The target is a transcription elongation factor GreA/GreB C-terminal domain-containing protein from Prolixibacteraceae.

Target sequence: MTSMTQENEIISVLDFERIMRCIVTAEKEYADQIVNLKQLKKRVLAAQKVQVDEIPPDIITMGSVIEIKTDDDNFTFKLELVYPEFENVRENKISVFSNLGSAIFLRKSNDVITYQAWGKEHRIKVLSIHYQPEAVGDFNI

Starting nanobody (VHH), numbered sequentially along its chain: QLQLVESGGGLVQAGGSMRLSCAASRNIEDYDMGWHRQAPGKQRELVAKISGGETYYADSVKGRFTISRDNTKNTVYLQMNSLKVEDTAVYYCAASFARIPLLYWGQGTQVTVSS

Backbone model:
């Protein structure tokens, strides 16, 4: 049994279509101001596209509510991964185009993820997925 | 999503002054705002940060650089005085919110200090 490939991430067709529309819009309106956009686009284009009912329940998808733990200060917090127009940092709704959002999108529960913030490398662990829309058939408008 | 656009960079003689501006696309009152720089061949480093009314400066720029913000204009400034050749770098505006380890970047503006 191969390790699941494991350069290929899995994305639903629904999330693929929606995020690609957002990426195209961002490329037109913001040029290259979103520095992680090119890498996110590459990952999304390379990912295996599956139907929403084929998404494993441990994958972080759009609309997922997850709990993460930061290594540096050992805090945990809960966030919802959203499209950029729904970003609200006061409500812990984090844009998929942010450095944190792009780093966690399509990752799995229990992953340890590194990302750059304030000129330093940070490590976070995905503790759990509290809500994944695909797991309960909730395909938000 | 928050967008940041830097301006004000360019060429300046050592000993001179320059003011950088960072225009934000949204209200920045609740954000920590800051400036980073990246000199050729070096890692990007934090230069100055403003959080509420409190400021922080890297040791290499203390006393010479001042960060400030105007929340009514959604703009952050970096006043750079007594510039040295080693201040030559691309300067990036950055923003984050509270304890959430987010960081938004601008595209950067080049500052070149000639002797």
């Amino acid at each position: 049994m191969t390790s699941m490939t494991q350069e290929n991430e899995i994305i639903s067709v629904l999330d693929f279509e929606r995020i690609m529309r957002c990426i195209v819009t961002a490329e037109k309106e913001y040029a290259d101001q979103i520095v992680n956009l090119k890498q996110l686009k590459k990952r999304v284009l390379a990912a295996q596209k599956v139907q929403v009912d084929e998404i494993p329940p441990d994958i972080i998808t759009m609309g997922s509510v997850i709990e993460i733990k930061t290594d540096d200060d050992n805090f945990t917090f809960k966030l919802e991964l959203v499209y950029p127009e729904f970003e609200n940092v006061r409500e812990n709704k984090i844009s998929v185009f942010s450095n944190l959002g792009s780093a966690i999108f399509l990752r799995k529960s229990n992953d340890v993820i590194t990302y750059q913030a304030w000129g330093k490398e940070h490590r976070i662990k995905v503790l759990s997925i509290h809500y994944q829309p695909e797991a309960v058939g909730d395909f938000n408008i | 999503q928050l967008q940041l656009v830097e301006s004000g960079g360019g060429l300046v003689q050592a000993g001179g002054s320059m003011r950088l501006s960072c225009a934000a696309s949204r209200n920045i009152e609740d954000y920590d705002m800051g400036w980073h720089r990246q000199a050729p061949g070096k890692q990007r480093e934090l230069v100055a940060k403003i959080s509420g009314g409190e400021t922080y400066y890297a040791d290499s720029v203390k006393g010479r650089f001042t960060i400030s913000r105007d929340n009514t204009k959604n703009t952050v400034y970096l006043q750079m005085n007594s510039l040295k050749v080693e201040d030559t770098a691309v300067y990036y505006c950055a923003a984050s919110f509270a304890r959430i380890p987010l960081l938004y970047w601008g595209q950067g503006t080049q500052v070149t200090v000639s002797s």

All structures and outcomes here are computed predictions, and none has been tested experimentally.

## Round 1: L103N and Y104R

The starting nanobody has no reliable placement on the target, so its contacts are unknown. What happens when L103N and Y104R make its CDR3 loop more polar?

Prediction: Predicted affinity is about the same, and the placement remains uncertain. The starting design stays as the incumbent, the best design so far.

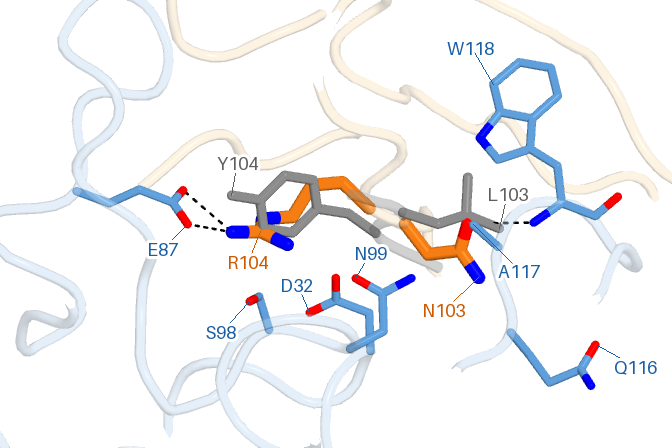
L103N and Y104R near target E87, N99 and W118, with old side chains gray, new ones orange and target residues blue. Throughout, dashed lines are the polar contacts of just the one model drawn; only those that persist from model to model count as bonds in the text.

## Round 2: L103N and Y104W

At the same positions, still without known contacts, what if L103N is paired with the larger aromatic replacement Y104W?

Prediction: Predicted affinity falls, and both replacements are dropped. No dependable contacts emerge to explain why.

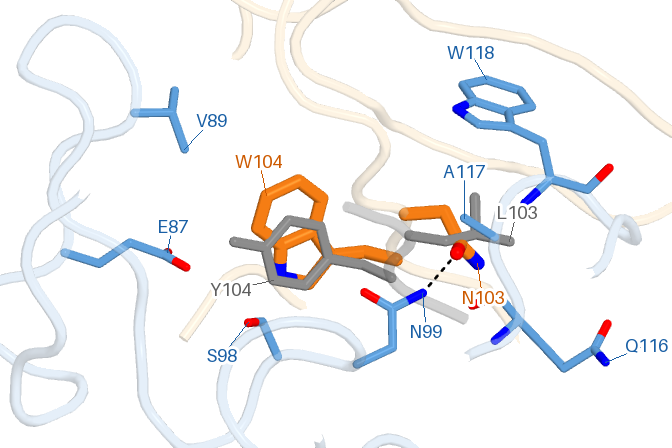
L103N and Y104W near target E87, V89, N99 and W118.

## Round 3: F97Y and I100L

Elsewhere in CDR3, F97Y adds a hydroxyl and I100L moves a side-chain branch. Neither old residue has an established partner. How does the pair fare?

Prediction: It is expected to enhance affinity, and this design becomes the incumbent. The nanobody now has a defined placement, with Y97 against target V89 and binder L100 against target F77 and I94. Leucine may fit that nonpolar patch better, but neither replacement can be credited alone.

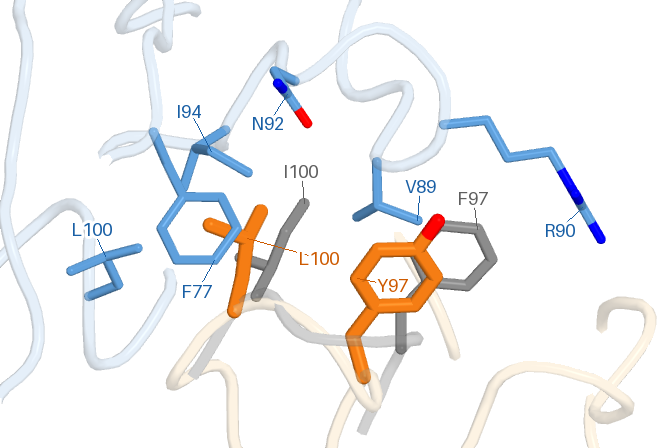
F97Y and I100L near target F77, V89, R90 and I94.

## Round 4: L103Y

Binder L103 rests against target A117 and W118, and its backbone hydrogen-bonds to target N99. What does L103Y do?

Prediction: Predicted affinity hardly moves, so the incumbent stays. Tyrosine keeps the same contacts, while others are gained and lost elsewhere. Either side chain seems able to cover this surface.

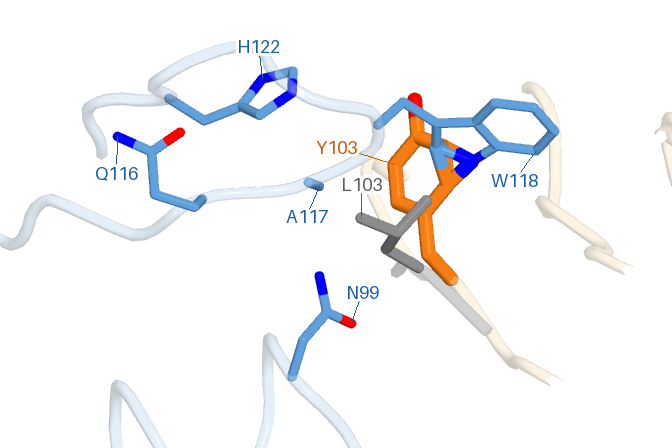
L103Y near target N99, A117 and W118.

## Round 5: A98H

A98 in CDR3 has no consistent contact with the target. Does the larger side chain of A98H matter?

Prediction: Expected affinity is essentially unchanged, and alanine stays. Histidine finds no steady partner either, which probably explains the indifference.

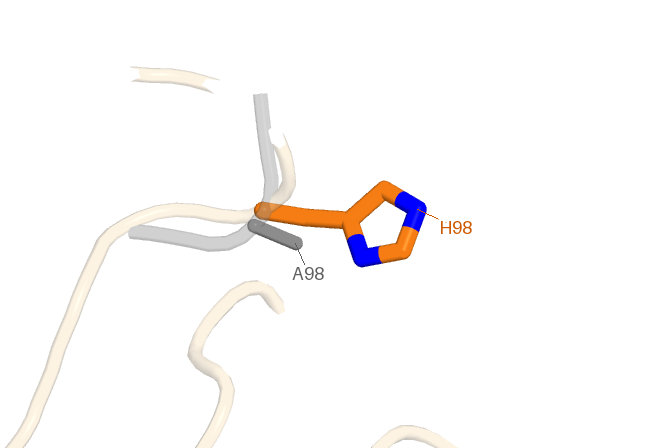
A98H, with no target residue near enough to show.

## Round 6: K49F and S96V

K49 in CDR2 and S96 in CDR3 both touch target W118, and the serine also hydrogen-bonds to it. What follows from K49F with S96V?

Prediction: The pair is predicted to weaken binding and is discarded. The nanobody's placement becomes uncertain. Valine lacks serine's hydroxyl, so a lost hydrogen bond is plausible, though K49F may also contribute.

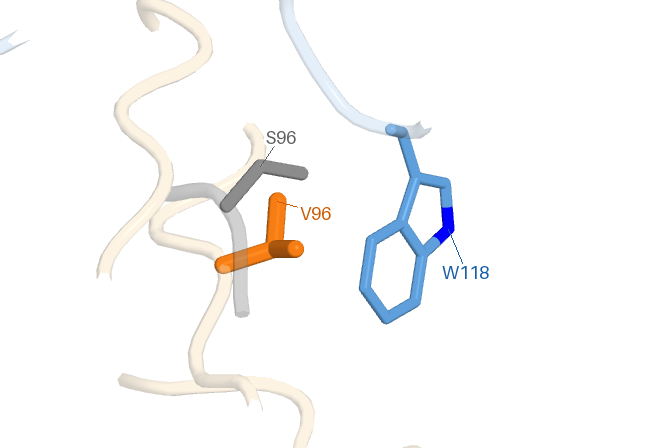
S96V beside target W118.

## Round 7: R26T and K49M

R26 in CDR1 forms a salt bridge with target E87, while binder K49 lies against target W118. What if R26T and K49M remove both positive charges?

Prediction: Predicted affinity is lower, and the incumbent stands. No clear binding arrangement remains. Threonine cannot form the salt bridge, and methionine may suit the tryptophan ring less than lysine does, but these effects cannot be separated.

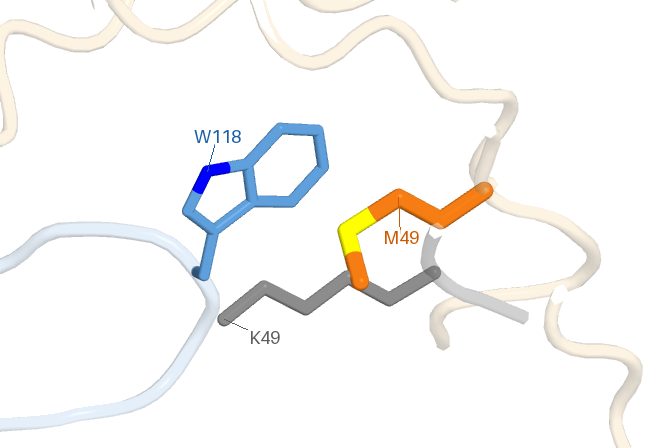
K49M beside target W118.

## Round 8: R99I

R99 in CDR3 leans on target F77. How does the nonpolar replacement R99I compare?

Prediction: It is expected to reduce affinity, so arginine stays. The complex is no longer reliably modelled. Arginine's long, flexible chain may lie along the aromatic ring in a way that short, branched isoleucine cannot.

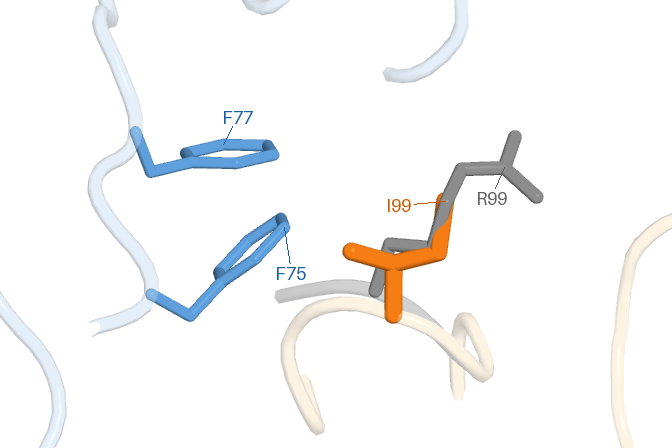
R99I near target F75 and F77.

## Round 9: Y104R

Binder Y104 hydrogen-bonds to target E87. What happens when Y104R offers that glutamate a positive charge?

Prediction: Predicted affinity falls, and tyrosine is retained. The placement loses definition, suggesting that an opposite charge cannot substitute for a hydroxyl positioned by a rigid ring.

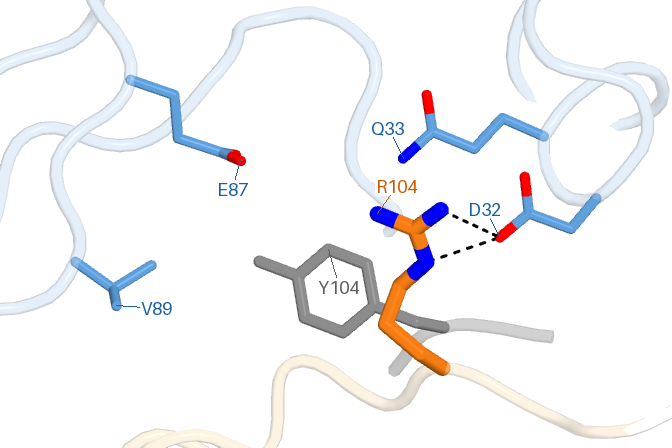
Y104R near target D32, Q33, E87 and V89.

## Round 10: N27L and K49R

N27 in CDR1 grazes target R90, and binder K49 contacts target W118. What comes of nonpolar N27L together with charge-preserving K49R?

Prediction: Modelled affinity is lower, and neither is kept. With no trustworthy placement, the cause is unclear: leucine may be poorly suited beside charged R90, or arginine may fit W118 badly.

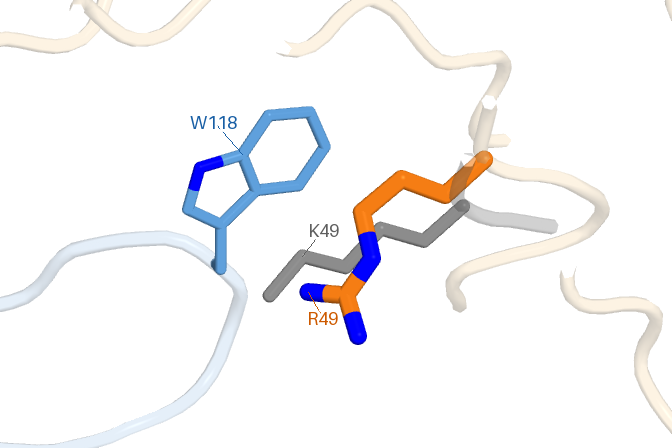
K49R beside target W118.

## Round 11: G34M and L102H

G34 in CDR1 only brushes target W118, whereas L102 in CDR3 nestles among target V89, I94 and L100. What do G34M and L102H do?

Prediction: Together they are predicted to weaken binding, and the incumbent remains. The new contacts cannot be assigned. Polar histidine probably suits that hydrophobic cluster poorly, and methionine could crowd W118.

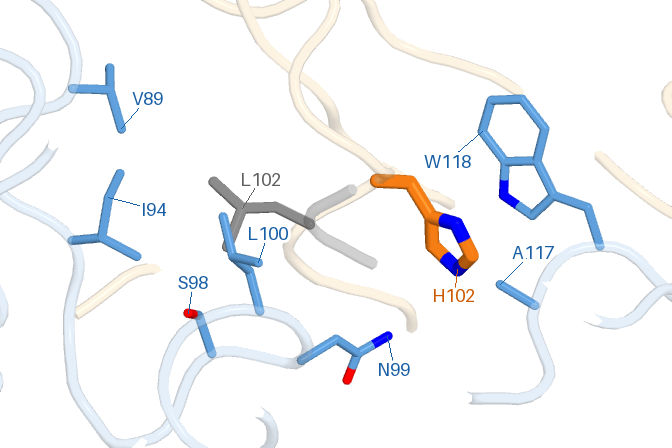
L102H near target V89, I94 and L100.

## Round 12: K49W and P101Y

Binder K49 touches target W118. P101 in CDR3 contacts target T70, L100, Y115 and I124, and its backbone hydrogen-bonds to target N99. What if K49W and P101Y make both aromatic?

Prediction: Predicted affinity stays about level, and neither is adopted. W49 still touches W118, while Y101 keeps the backbone bond and shifts to target D72 and H122. The binder's N-terminus gains contacts, but its R26 salt bridge and some CDR3 packing disappear, so gains and losses may cancel.

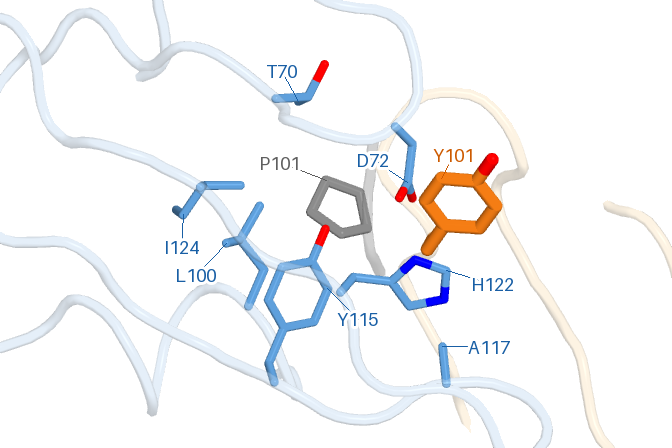
P101Y near target T70, D72, Y115, H122 and I124.

## Round 13: K49Y and Y97I

Binder K49 sits against target W118, and binder Y97 against target V89. What results when K49Y adds a ring and Y97I removes one?

Prediction: Predicted affinity falls sharply, and the pair is rejected. No dependable placement survives. Since position 49 accepts an aromatic residue in round 12, suspicion leans toward losing the ring at 97, although neither replacement is tested alone.

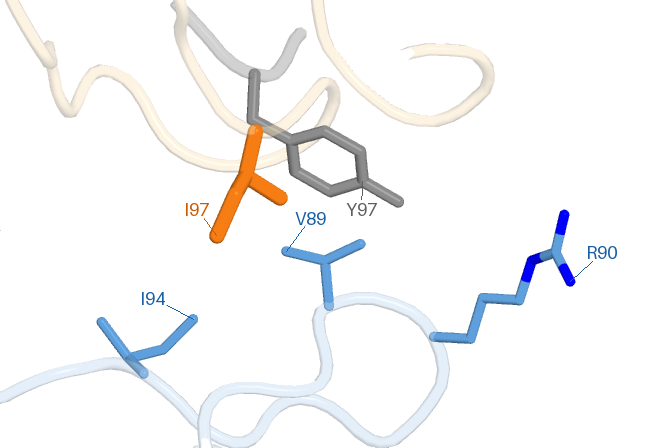
Y97I near target V89, R90 and I94.

## Round 14: D32V

The binder's D32, in CDR1, makes only glancing contact with target W118. How does nonpolar D32V fare?

Prediction: There is little change in expected affinity, so aspartate stays. Valine does settle against W118, but the added contact apparently brings no net benefit.

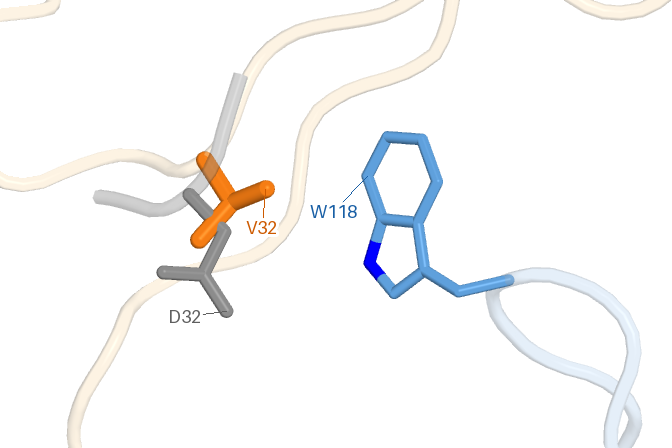
D32V beside target W118.

## Round 15: P101H

Binder P101 still touches target T70, L100, Y115 and I124, with a backbone bond to target N99. What does P101H do?

Prediction: Predicted affinity rises, making this the incumbent. H101 keeps the N99 bond and meets target H122. Binder L100 gains a backbone hydrogen bond to target Y115 but leaves target I94, and binder R26 loses its salt bridge.

Releasing proline's constraint may let the loop form the new bond. Tyrosine, alongside K49W, does not produce that bond, so histidine's smaller ring may matter too.

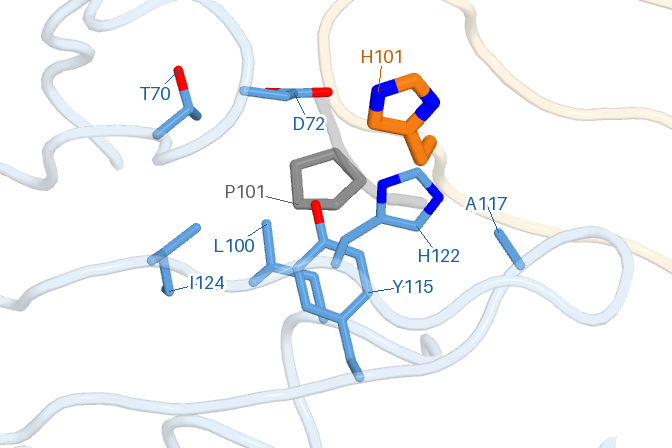
P101H near target T70, Y115, H122 and I124.

## Round 16: D32F

In this incumbent, binder D32 still only skims target W118. What if D32F places an aromatic ring there?

Prediction: The replacement is expected to reduce affinity and is dropped. Phenylalanine contacts W118, as valine does in round 14, so that contact alone does not explain the decline. The larger ring may be harder to accommodate.

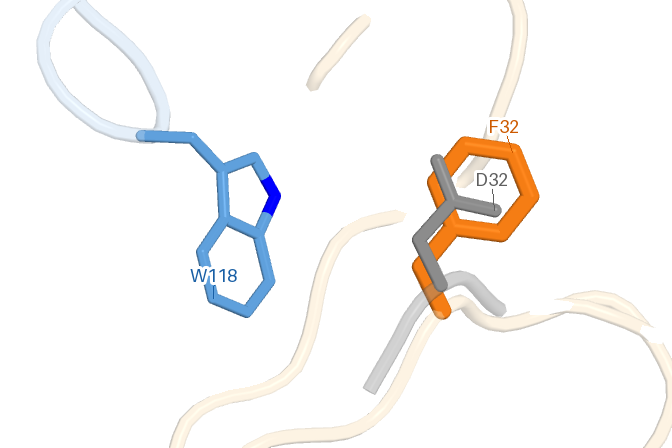
D32F beside target W118.

## Round 17: L102V

Binder L102 lies against target V89, I94 and L100. What happens when L102V shortens it while keeping it hydrophobic?

Prediction: Predicted affinity is much higher, and the replacement is kept. V102 retains target V89 and L100 but gives up I94. Target R90 gains a hydrogen bond from the backbone of binder N27 and packing from binder Y97. The smaller side chain may let neighboring parts of the nanobody settle closer.

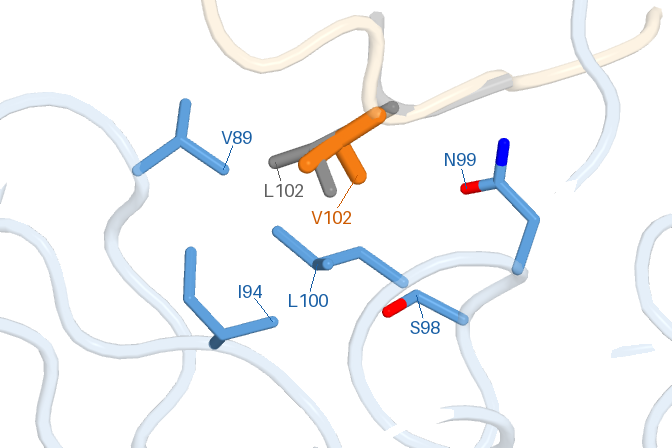
L102V near target V89, I94 and L100.

## What the predictions favor

The best design overall carries F97Y, I100L, P101H and L102V, with a confidently modelled interface and far higher predicted affinity than the start.

Final sequence: QLQLVESGGGLVQAGGSMRLSCAASRNIEDYDMGWHRQAPGKQRELVAKISGGETYYADSVKGRFTISRDNTKNTVYLQMNSLKVEDTAVYYCAASYARLHVLYWGQGTQVTVSS

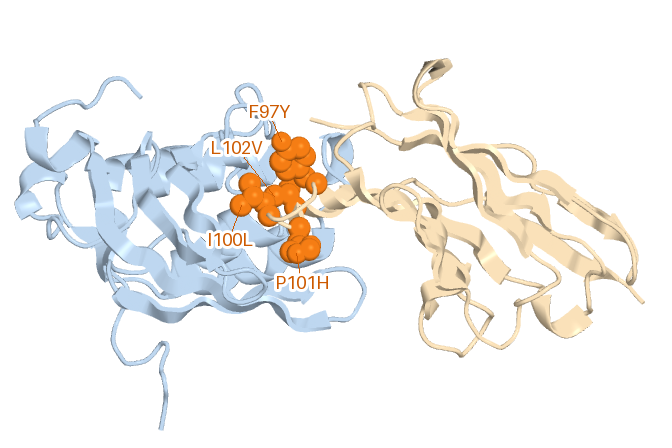
The whole final complex, with the target pale blue, the binder pale orange and side chains that differ from the start as orange spheres.

The predictions favor an interface carried mainly by CDR3. They support an aromatic Y97 against target V89 and R90, leucine at 100 against target F77, L79 and L100, histidine at 101 beside target H122, and a compact hydrophobic valine at 102. Backbone hydrogen bonds tie binder positions 100, 101 and 103 to target Y115, N99 and Q33.

Around this core, polar side chains meet target charges. Binder R99 lies on target F75 and F77 and forms a salt bridge with target D73. Binder Y104 hydrogen-bonds to target E87, which again pairs with binder R26 in the final complex, while binder N27 and D30 engage target R90. Target W118 is surrounded by binder D32, H36, L46, K49, A94, S96 and L103, with the serine supplying a hydrogen bond.

The predictions argue against isoleucine at binder position 99, arginine at 104 and phenylalanine at 32. More tentatively, because the evidence comes from paired replacements, they favor keeping K49, the hydroxyl at 96 and the ring at 97, and avoiding a polar residue at 102.